User: The target is a bacterial HTH cro/C1-type domain-containing protein.

Target sequence: MAIRPSEKLHDVGEFIRQQRENAQQSIRDLARSAGVSNPYLSQIERGIRRPSADILQQIARALEISAETLYVRAGILDGTPPETSSVPEAINNDERLTPEQKQSLLSVYRSFVGSQETTAPVADPQ

Starting binder: SPNYSPEERERNKREYIADYKAARDQGLTPEEARFILRDAVKFGEITPEEMVEAIREYLRSAQ

Folding the sequences together gives this model.
Amino acid sequence: MAIRPSEKLHDVGEFIRQQRENAQQSIRDLARSAGVSNPYLSQIERGIRRPSADILQQIARALEISAETLYVRAGILDGTPPETSSVPEAINNDERLTPEQKQSLLSVYRSFVGSQETTAPVADPQ
Amino acid sequence: SPNYSPEERERNKREYIADYKAARDQGLTPEEARFILRDAVKFGEITPEEMVEAIREYLRSAQ
């Protein structure tokens, strides 16, 4: 059965809420980072208010996730989910994995990426 | 688990009272508006008692 537009609005809001809570952020924390009010963000998360593409981009930046993922979930982009922009996002979105399997993969991934020299930036040129 | 000074906690309380009122004035149901307060309690920004106080303050002002 095809998903109606109001159901996509609820889907994007729930996704934002889940990503925010996974990041240990209150509504206030995310709202401040995204430049919106607490009531406005709460309305978005519960699917009461449809966010603009600009607001979704601000939310995606604050959550460190792909804006395209939010655009597809909000029905701003048609059809195919975007190519995943990050490995953690791909793991979290994989419907074939149980929650326990997702956490195990994320833990391993973060351990490897966090142990890489990606945290040792090169000297700043001019 | 954030550590808030007494002044910060009083400011948090006032701001959440204002946010609850704004949500209700914009037409959110009591359940929808309480979500903001419950989230604030979950993250330690206000206490459960302060959440109840915010709702009571709205009800007083709505009469």
């Amino acid at each position: 059965m095809a998903i109606r537009p109001s159901e996509k609005l609820h889907d994007v809001g729930e996704f934002i809420r889940q990503q925010r809570e996974n990041a240990q952020q209150s509504i206030r924390d995310l709202a401040r980072s995204a430049g919106v009010s607490n009531p406005y963000l709460s309305q978005i998360e519960r699917g009461i208010r449809r966010p603009s593409a600009d607001i979704l981009q601000q939310i995606a930046r604050a959550l460190e996730i792909s804006a395209e993922t939010l655009y597809v979930r909000a029905g701003i982009l048609d059809g195919t989910p975007p190519e995943t922009s990050s490995v953690p996002e791909a793991i979290n979105n994989d419907e074939r994995l149980t929650p326990e399997q997702k956490q195990s993969l994320l833990s391993v991934y973060r351990s490897f990426v966090g142990s890489q020299e990606t945290t040792a930036p090169v000297a700043d040129p001019q | 688990s954030p550590n808030y000074s007494p002044e910060e906690r009083e400011r948090n309380k006032r701001e959440y009272i204002a946010d609850y009122k704004a949500a209700r004035d914009q037409g959110l149901t009591p359940e929808e508006a309480r979500f903001i307060l419950r989230d604030a309690v979950k993250f330690g920004e206000i206490t459960p008692e302060e959440m109840v106080e915010a709702i009571r303050e709205y009800l007083r002002s709505a009469q």

Expert: All structures and binding outcomes here are computed predictions, not measurements.

User: The first design gives the binder methionine in place of Asp19 in helix 1, glutamine in place of Phe43 in helix 2, and tryptophan in place of loop residue Glu45. Will it engage the target more strongly?

Expert: The starting binder has no reliable placement, so its contacts are unknown. The variant is predicted to engage less strongly. Its placement is also uncertain, leaving no contacts to explain why.

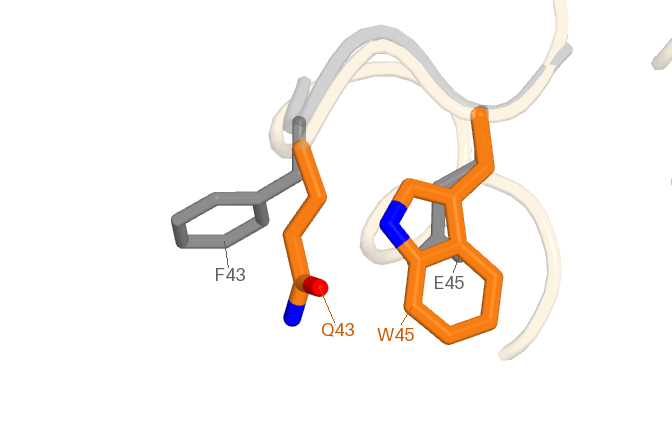
Binder Gln43 and Trp45 with the old binder overlaid and no target residue near enough to draw; close-ups show old side chains gray, new ones orange and target residues blue. Dashes in these pictures mark polar contacts in a single prediction; the text counts only contacts that most of the models share.

User: Back on the starting binder, helix 2 takes leucine in place of Glu32, valine in place of Phe35 and leucine in place of Asp39. Tighter, looser or the same?

Expert: Looser, by prediction. Neither version docks convincingly, so the cause is unclear, and the start remains the running best.

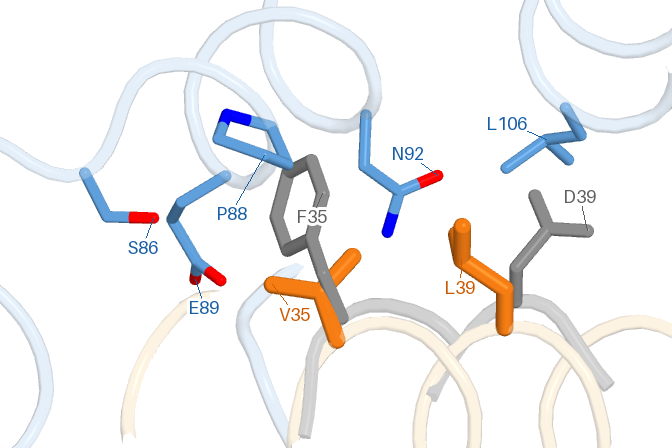
Binder Leu39 and Val35, old binder overlaid, with target Ser86, Pro88, Glu89, Asn92 and Leu106.

User: With only tyrosine in place of Phe35, is binding stronger or weaker?

Expert: Far stronger in the prediction, making this the running best. A defined complex appears, with Tyr35 against target Arg17, Ile27, Ser42, Glu45 and Arg46. It hydrogen-bonds to that glutamate, so the added hydroxyl probably anchors the ring.

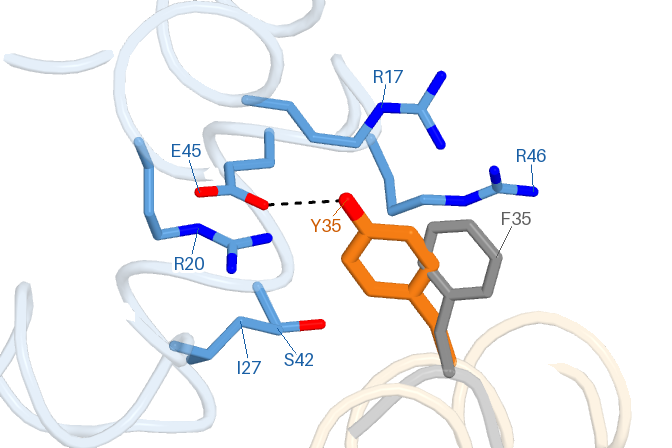
Tyrosine in place of binder Phe35, with target Arg17, Ile27, Ser42, Glu45 and Arg46.

User: Next come aspartate in place of Glu15, methionine in place of Lys42 and valine in place of Glu45. The originals form salt bridges: Glu15 with target Arg28 and Arg32, Lys42 with target Glu21, and binder Glu45 with target Arg28. What happens to engagement?

Expert: It is predicted to be much weaker, with no dependable binding position. Removing two charges and shortening another side chain probably undoes those pairings.

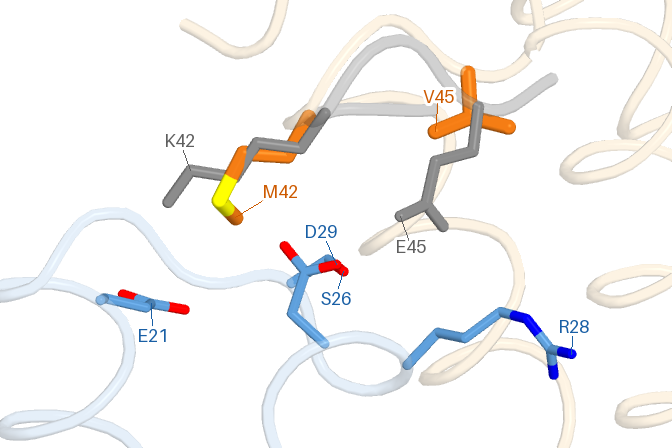
Binder swaps to Val45 and Met42, with target Glu21, Ser26, Arg28 and Asp29.

User: Binder loop residue Leu28 rests against target Gln43 and Ile48. Does histidine in its place disrupt association?

Expert: Yes, modelled association weakens. His28 hydrogen-bonds to target Gln43 but leaves Ile48. Binder Gln26 loses its own bond to Gln43, and binder Glu45 its packing against target Arg28. These losses apparently outweigh the gains, which include binder Phe43 touching target Glu21.

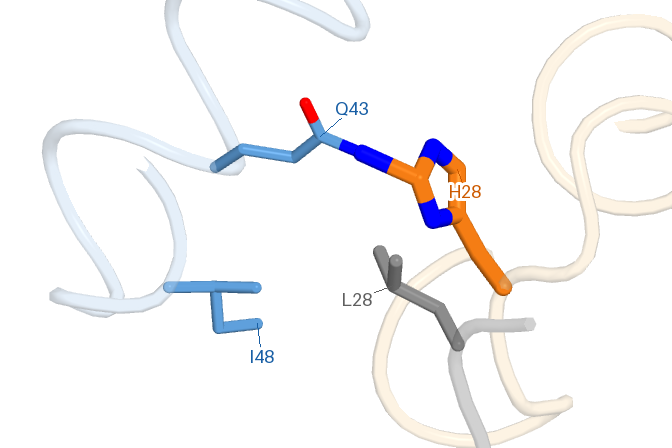
Histidine in place of binder Leu28, with target Gln43 and Ile48.

User: Would you expect arginine in place of Glu15, the helix 1 partner of target Arg28 and Arg32, to loosen the hold?

Expert: Yes, the predicted hold loosens sharply, and the binder has no settled position. A positive charge facing two arginines likely turns attraction into repulsion.

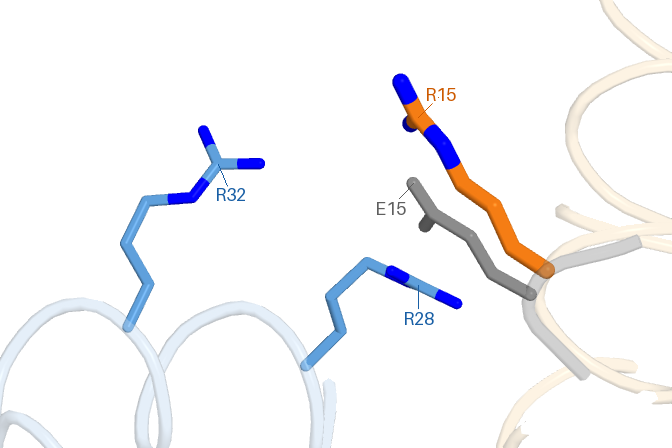
Arginine in place of binder Glu15, with target Arg28 and Arg32.

User: Binder Asp19 hydrogen-bonds to target Asn38, Ala22 grazes target Pro39, and Phe43 lies along target Gln24, Gln25 and Ser26. Will serine, arginine and valine in their respective places strengthen engagement?

Expert: No, computed engagement falls steeply and the docking becomes uncertain. Smaller residues at 19 and 43 may sacrifice contact, while arginine may crowd the interface.

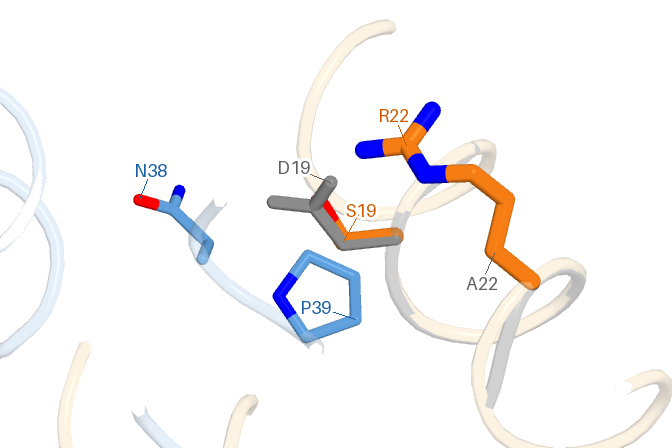
Binder Ser19 and Arg22 overlaid on the earlier pose, with target Asn38 and Pro39.

User: Consider tryptophan in place of Glu15, phenylalanine in place of Asp19 and asparagine in place of Lys42. The originals pair with the target's arginines, Asn38 and Glu21, respectively. Your verdict?

Expert: Far looser, as modelled, with no trustworthy arrangement. Lost salt bridges and bulky rings at polar contacts are both plausible causes.

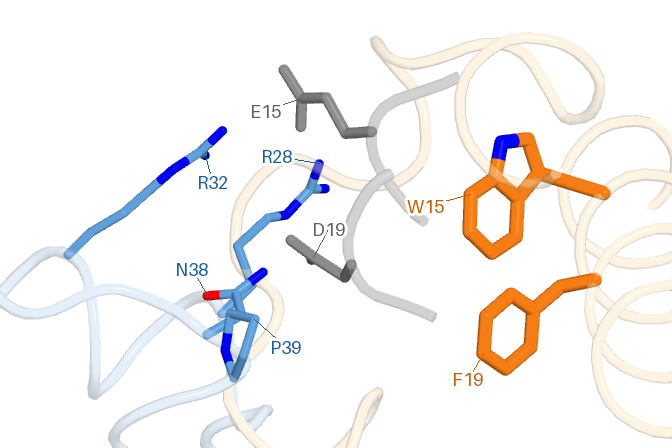
Binder Phe19 and Trp15 overlaid on the earlier pose, with target Arg28, Arg32, Asn38 and Pro39.

User: Now take glutamate in place of Pro6, aspartate in place of Tyr35 and alanine in place of Arg56. Only the tyrosine touches the target steadily. Stronger or weaker?

Expert: Much weaker, the prediction says, and the complex is poorly defined. Asp35 is the likeliest culprit, removing the ring and bringing negative charge toward target Glu45.

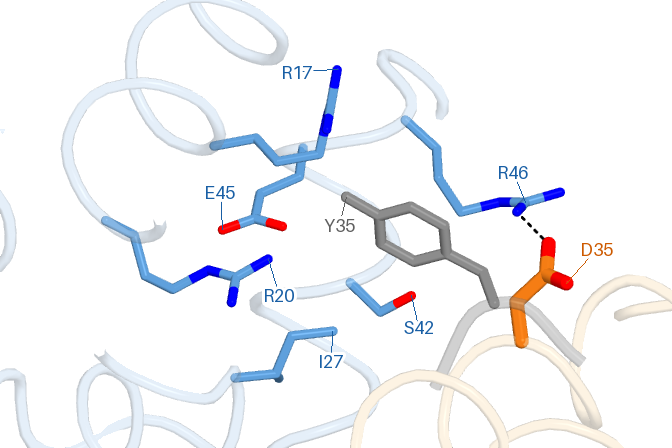
Aspartate in place of binder Tyr35, with target Ile27, Ser42, Glu45 and Arg46.

User: What follows from leucine in place of Asp19, which contacts target Asn38 and Pro39, plus aspartate in place of Glu31, a helix 2 residue without a steady partner?

Expert: Much stronger predicted engagement, so both swaps join the running best. Asp31 forms a salt bridge with target Arg46, perhaps because the shorter side chain positions its charge better. Leu19 keeps the packing without the hydrogen bond. Binder Ala23 now touches target Pro39, while binder Gln26 loses its bond to target Gln43. Neither swap can take sole credit.

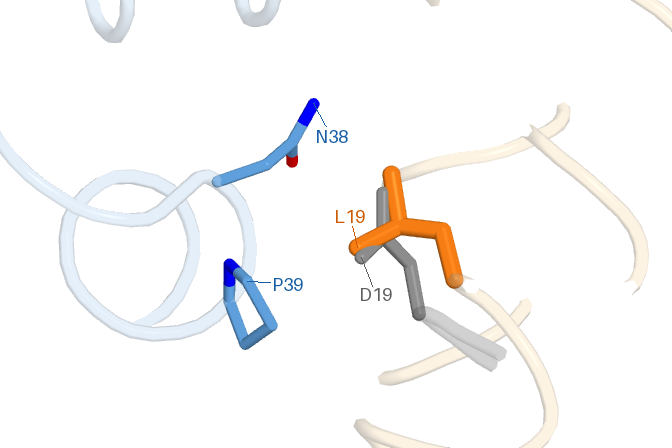
Leucine in place of binder Asp19, with target Asn38 and Pro39.

User: Binder Asp31 now pairs with target Arg46, Phe43 covers target Glu21 and Gln24 through Ser26, and binder Glu45 bonds to target Ser26 and Arg28. Do tryptophan, serine and aspartate in their respective places disrupt association?

Expert: Yes, severely in the prediction, leaving no clear binding mode. The design probably loses a charge pair, aromatic packing and reach all at once.

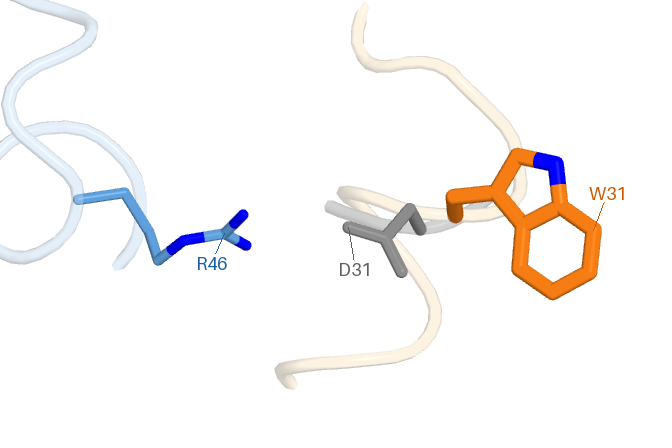
Binder Trp31 overlaid on the earlier pose, with target Arg46.

User: Another design has alanine in place of Glu7, aspartate in place of Leu19 and leucine in place of Ile36. Glu7 has no steady contact, Leu19 touches target Asn38 and Pro39, and Ile36 touches target Pro39 and Ser42. Would the hold loosen?

Expert: No, it is predicted to tighten, and this becomes the running best. Leu36, in helix 2, nestles against target Ile27, Asn38 and Pro39. Binder Asp19 and Glu15 hydrogen-bond to Asn38, and binder Gln26 regains target Gln43, though binder Ala23 leaves Pro39. Ala7 has no steady contact, so the other two swaps likely matter more.

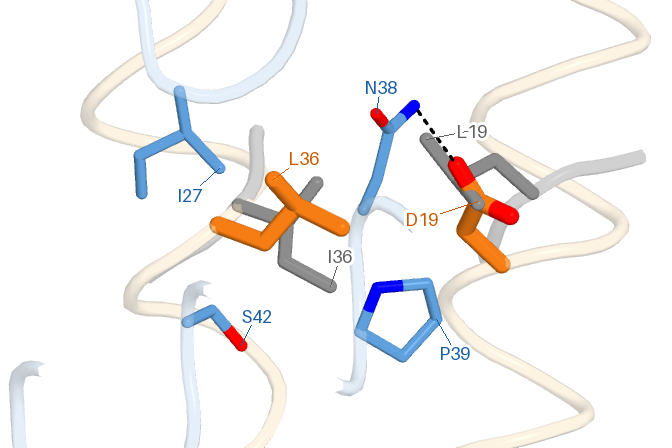
Binder swaps to Leu36 and Asp19, with target Ile27, Asn38, Pro39 and Ser42.

User: Binder Asp31 pairs with target Arg46, Glu32 touches target Ile48, and Asp39 bonds to target Arg20 and the Ile27 backbone. Will tyrosine, phenylalanine and leucine in their respective places engage more strongly?

Expert: No, far less strongly by prediction, with no reliable fit. Uncharged side chains presumably cannot replace the acids that meet these arginines.

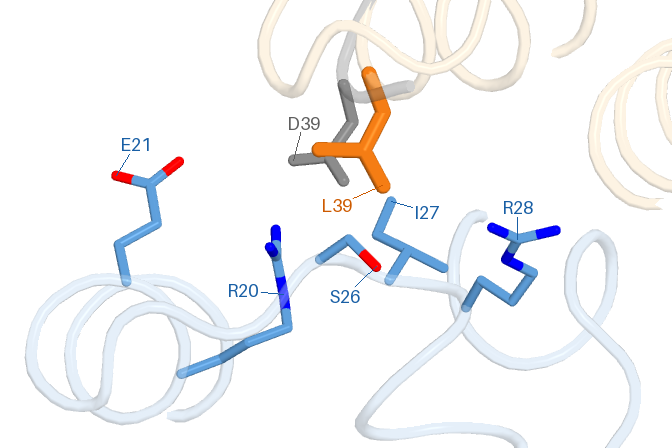
Binder Leu39 overlaid on the earlier pose, with target Arg20, Glu21, Ser26, Ile27 and Arg28.

User: Take glutamate in place of Asp31, the partner of target Arg46, and arginine in place of Phe43, which lines target Gln24 through Ser26. Tighter, looser or the same?

Expert: Much looser, as computed. Glu31 makes no steady contact despite keeping the charge. Arg43 still lines that loop but sits near target Arg20. The lost salt bridge and new repulsion probably both contribute.

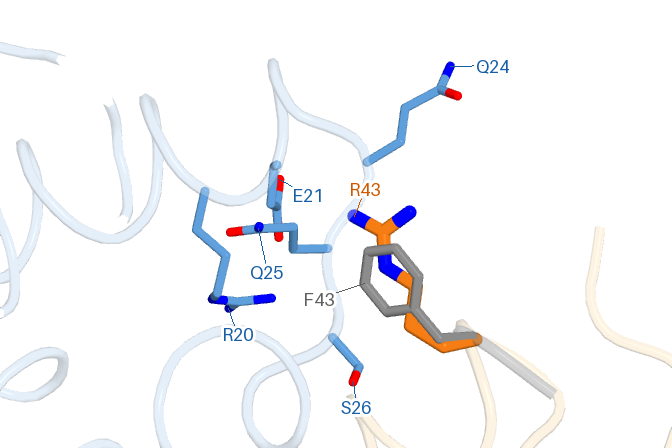
Arginine in place of binder Phe43, with target Arg20, Glu21, Gln24, Gln25 and Ser26.

User: How about glutamine in place of Asp31, threonine in place of Glu32 and asparagine in place of Tyr35? Their target partners include Arg46, Ile48 and Glu45, respectively. Stronger or weaker?

Expert: Predicted binding is far weaker, and the binder's position is unresolved. Polarity alone seems a poor substitute for the charge and the ring.

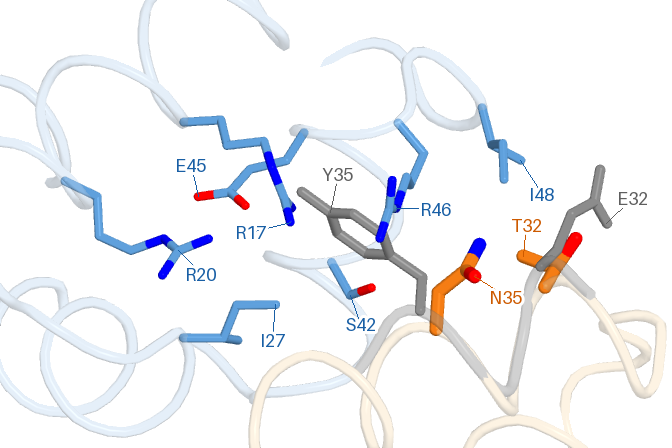
Binder swaps to Asn35 and Thr32, with target Ile27, Ser42, Glu45, Arg46 and Ile48.

User: What do you predict for aspartate in place of Tyr4 and tryptophan in place of Tyr35? These tyrosines hydrogen-bond to target Arg28 and Glu45, respectively.

Expert: Much weaker engagement is expected. Asp4, in a loop, finds no steady partner, Trp35 touches only target Arg46, and binder Asp31 loses its salt bridge. The larger ring probably fits poorly, though its effect is not isolated.

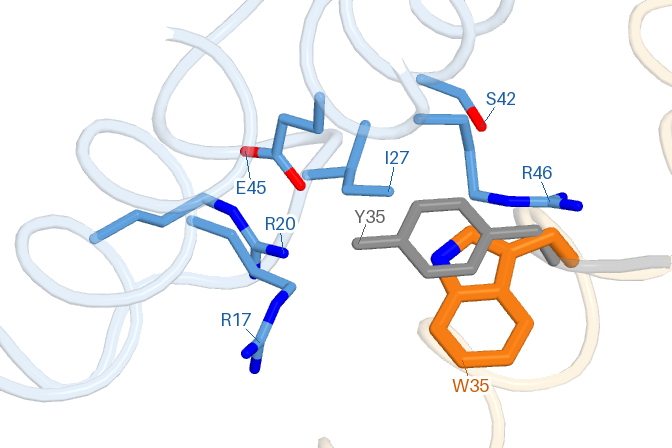
Tryptophan in place of binder Tyr35, with target Ile27, Ser42, Glu45 and Arg46.

User: Which design is best overall, and what does this target want?

Expert: The best carries Ala7, Asp31, Tyr35 and Leu36, and is predicted to bind far better than the start: SPNYSPAERERNKREYIADYKAARDQGLTPDEARYLLRDAVKFGEITPEEMVEAIREYLRSAQ

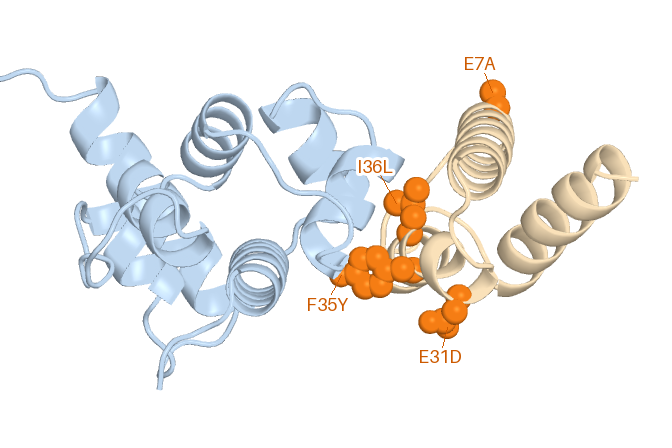
The final complex, with the target pale blue, the binder pale orange and side chains that differ from the start as orange spheres.

The predictions favor tyrosine at binder position 35, packing its ring while hydrogen-bonding to target Glu45. It is the only gain traced to a single swap.

Around it, they favor complementary charges: binder Asp31 for target Arg46, Asp39 for target Arg20, Glu15 and Glu45 for target Arg28, and Lys42 for target Glu21. Binder Leu28, Leu36 and Phe43 supply nonpolar packing, while position 19 accommodates aspartate or leucine beside target Asn38 and Pro39.

They disfavor arginine at binder position 15 and histidine at 28. Combined swaps also argue against replacing Tyr35 or Phe43, stripping out salt bridges, or assuming that aspartate and glutamate are interchangeable.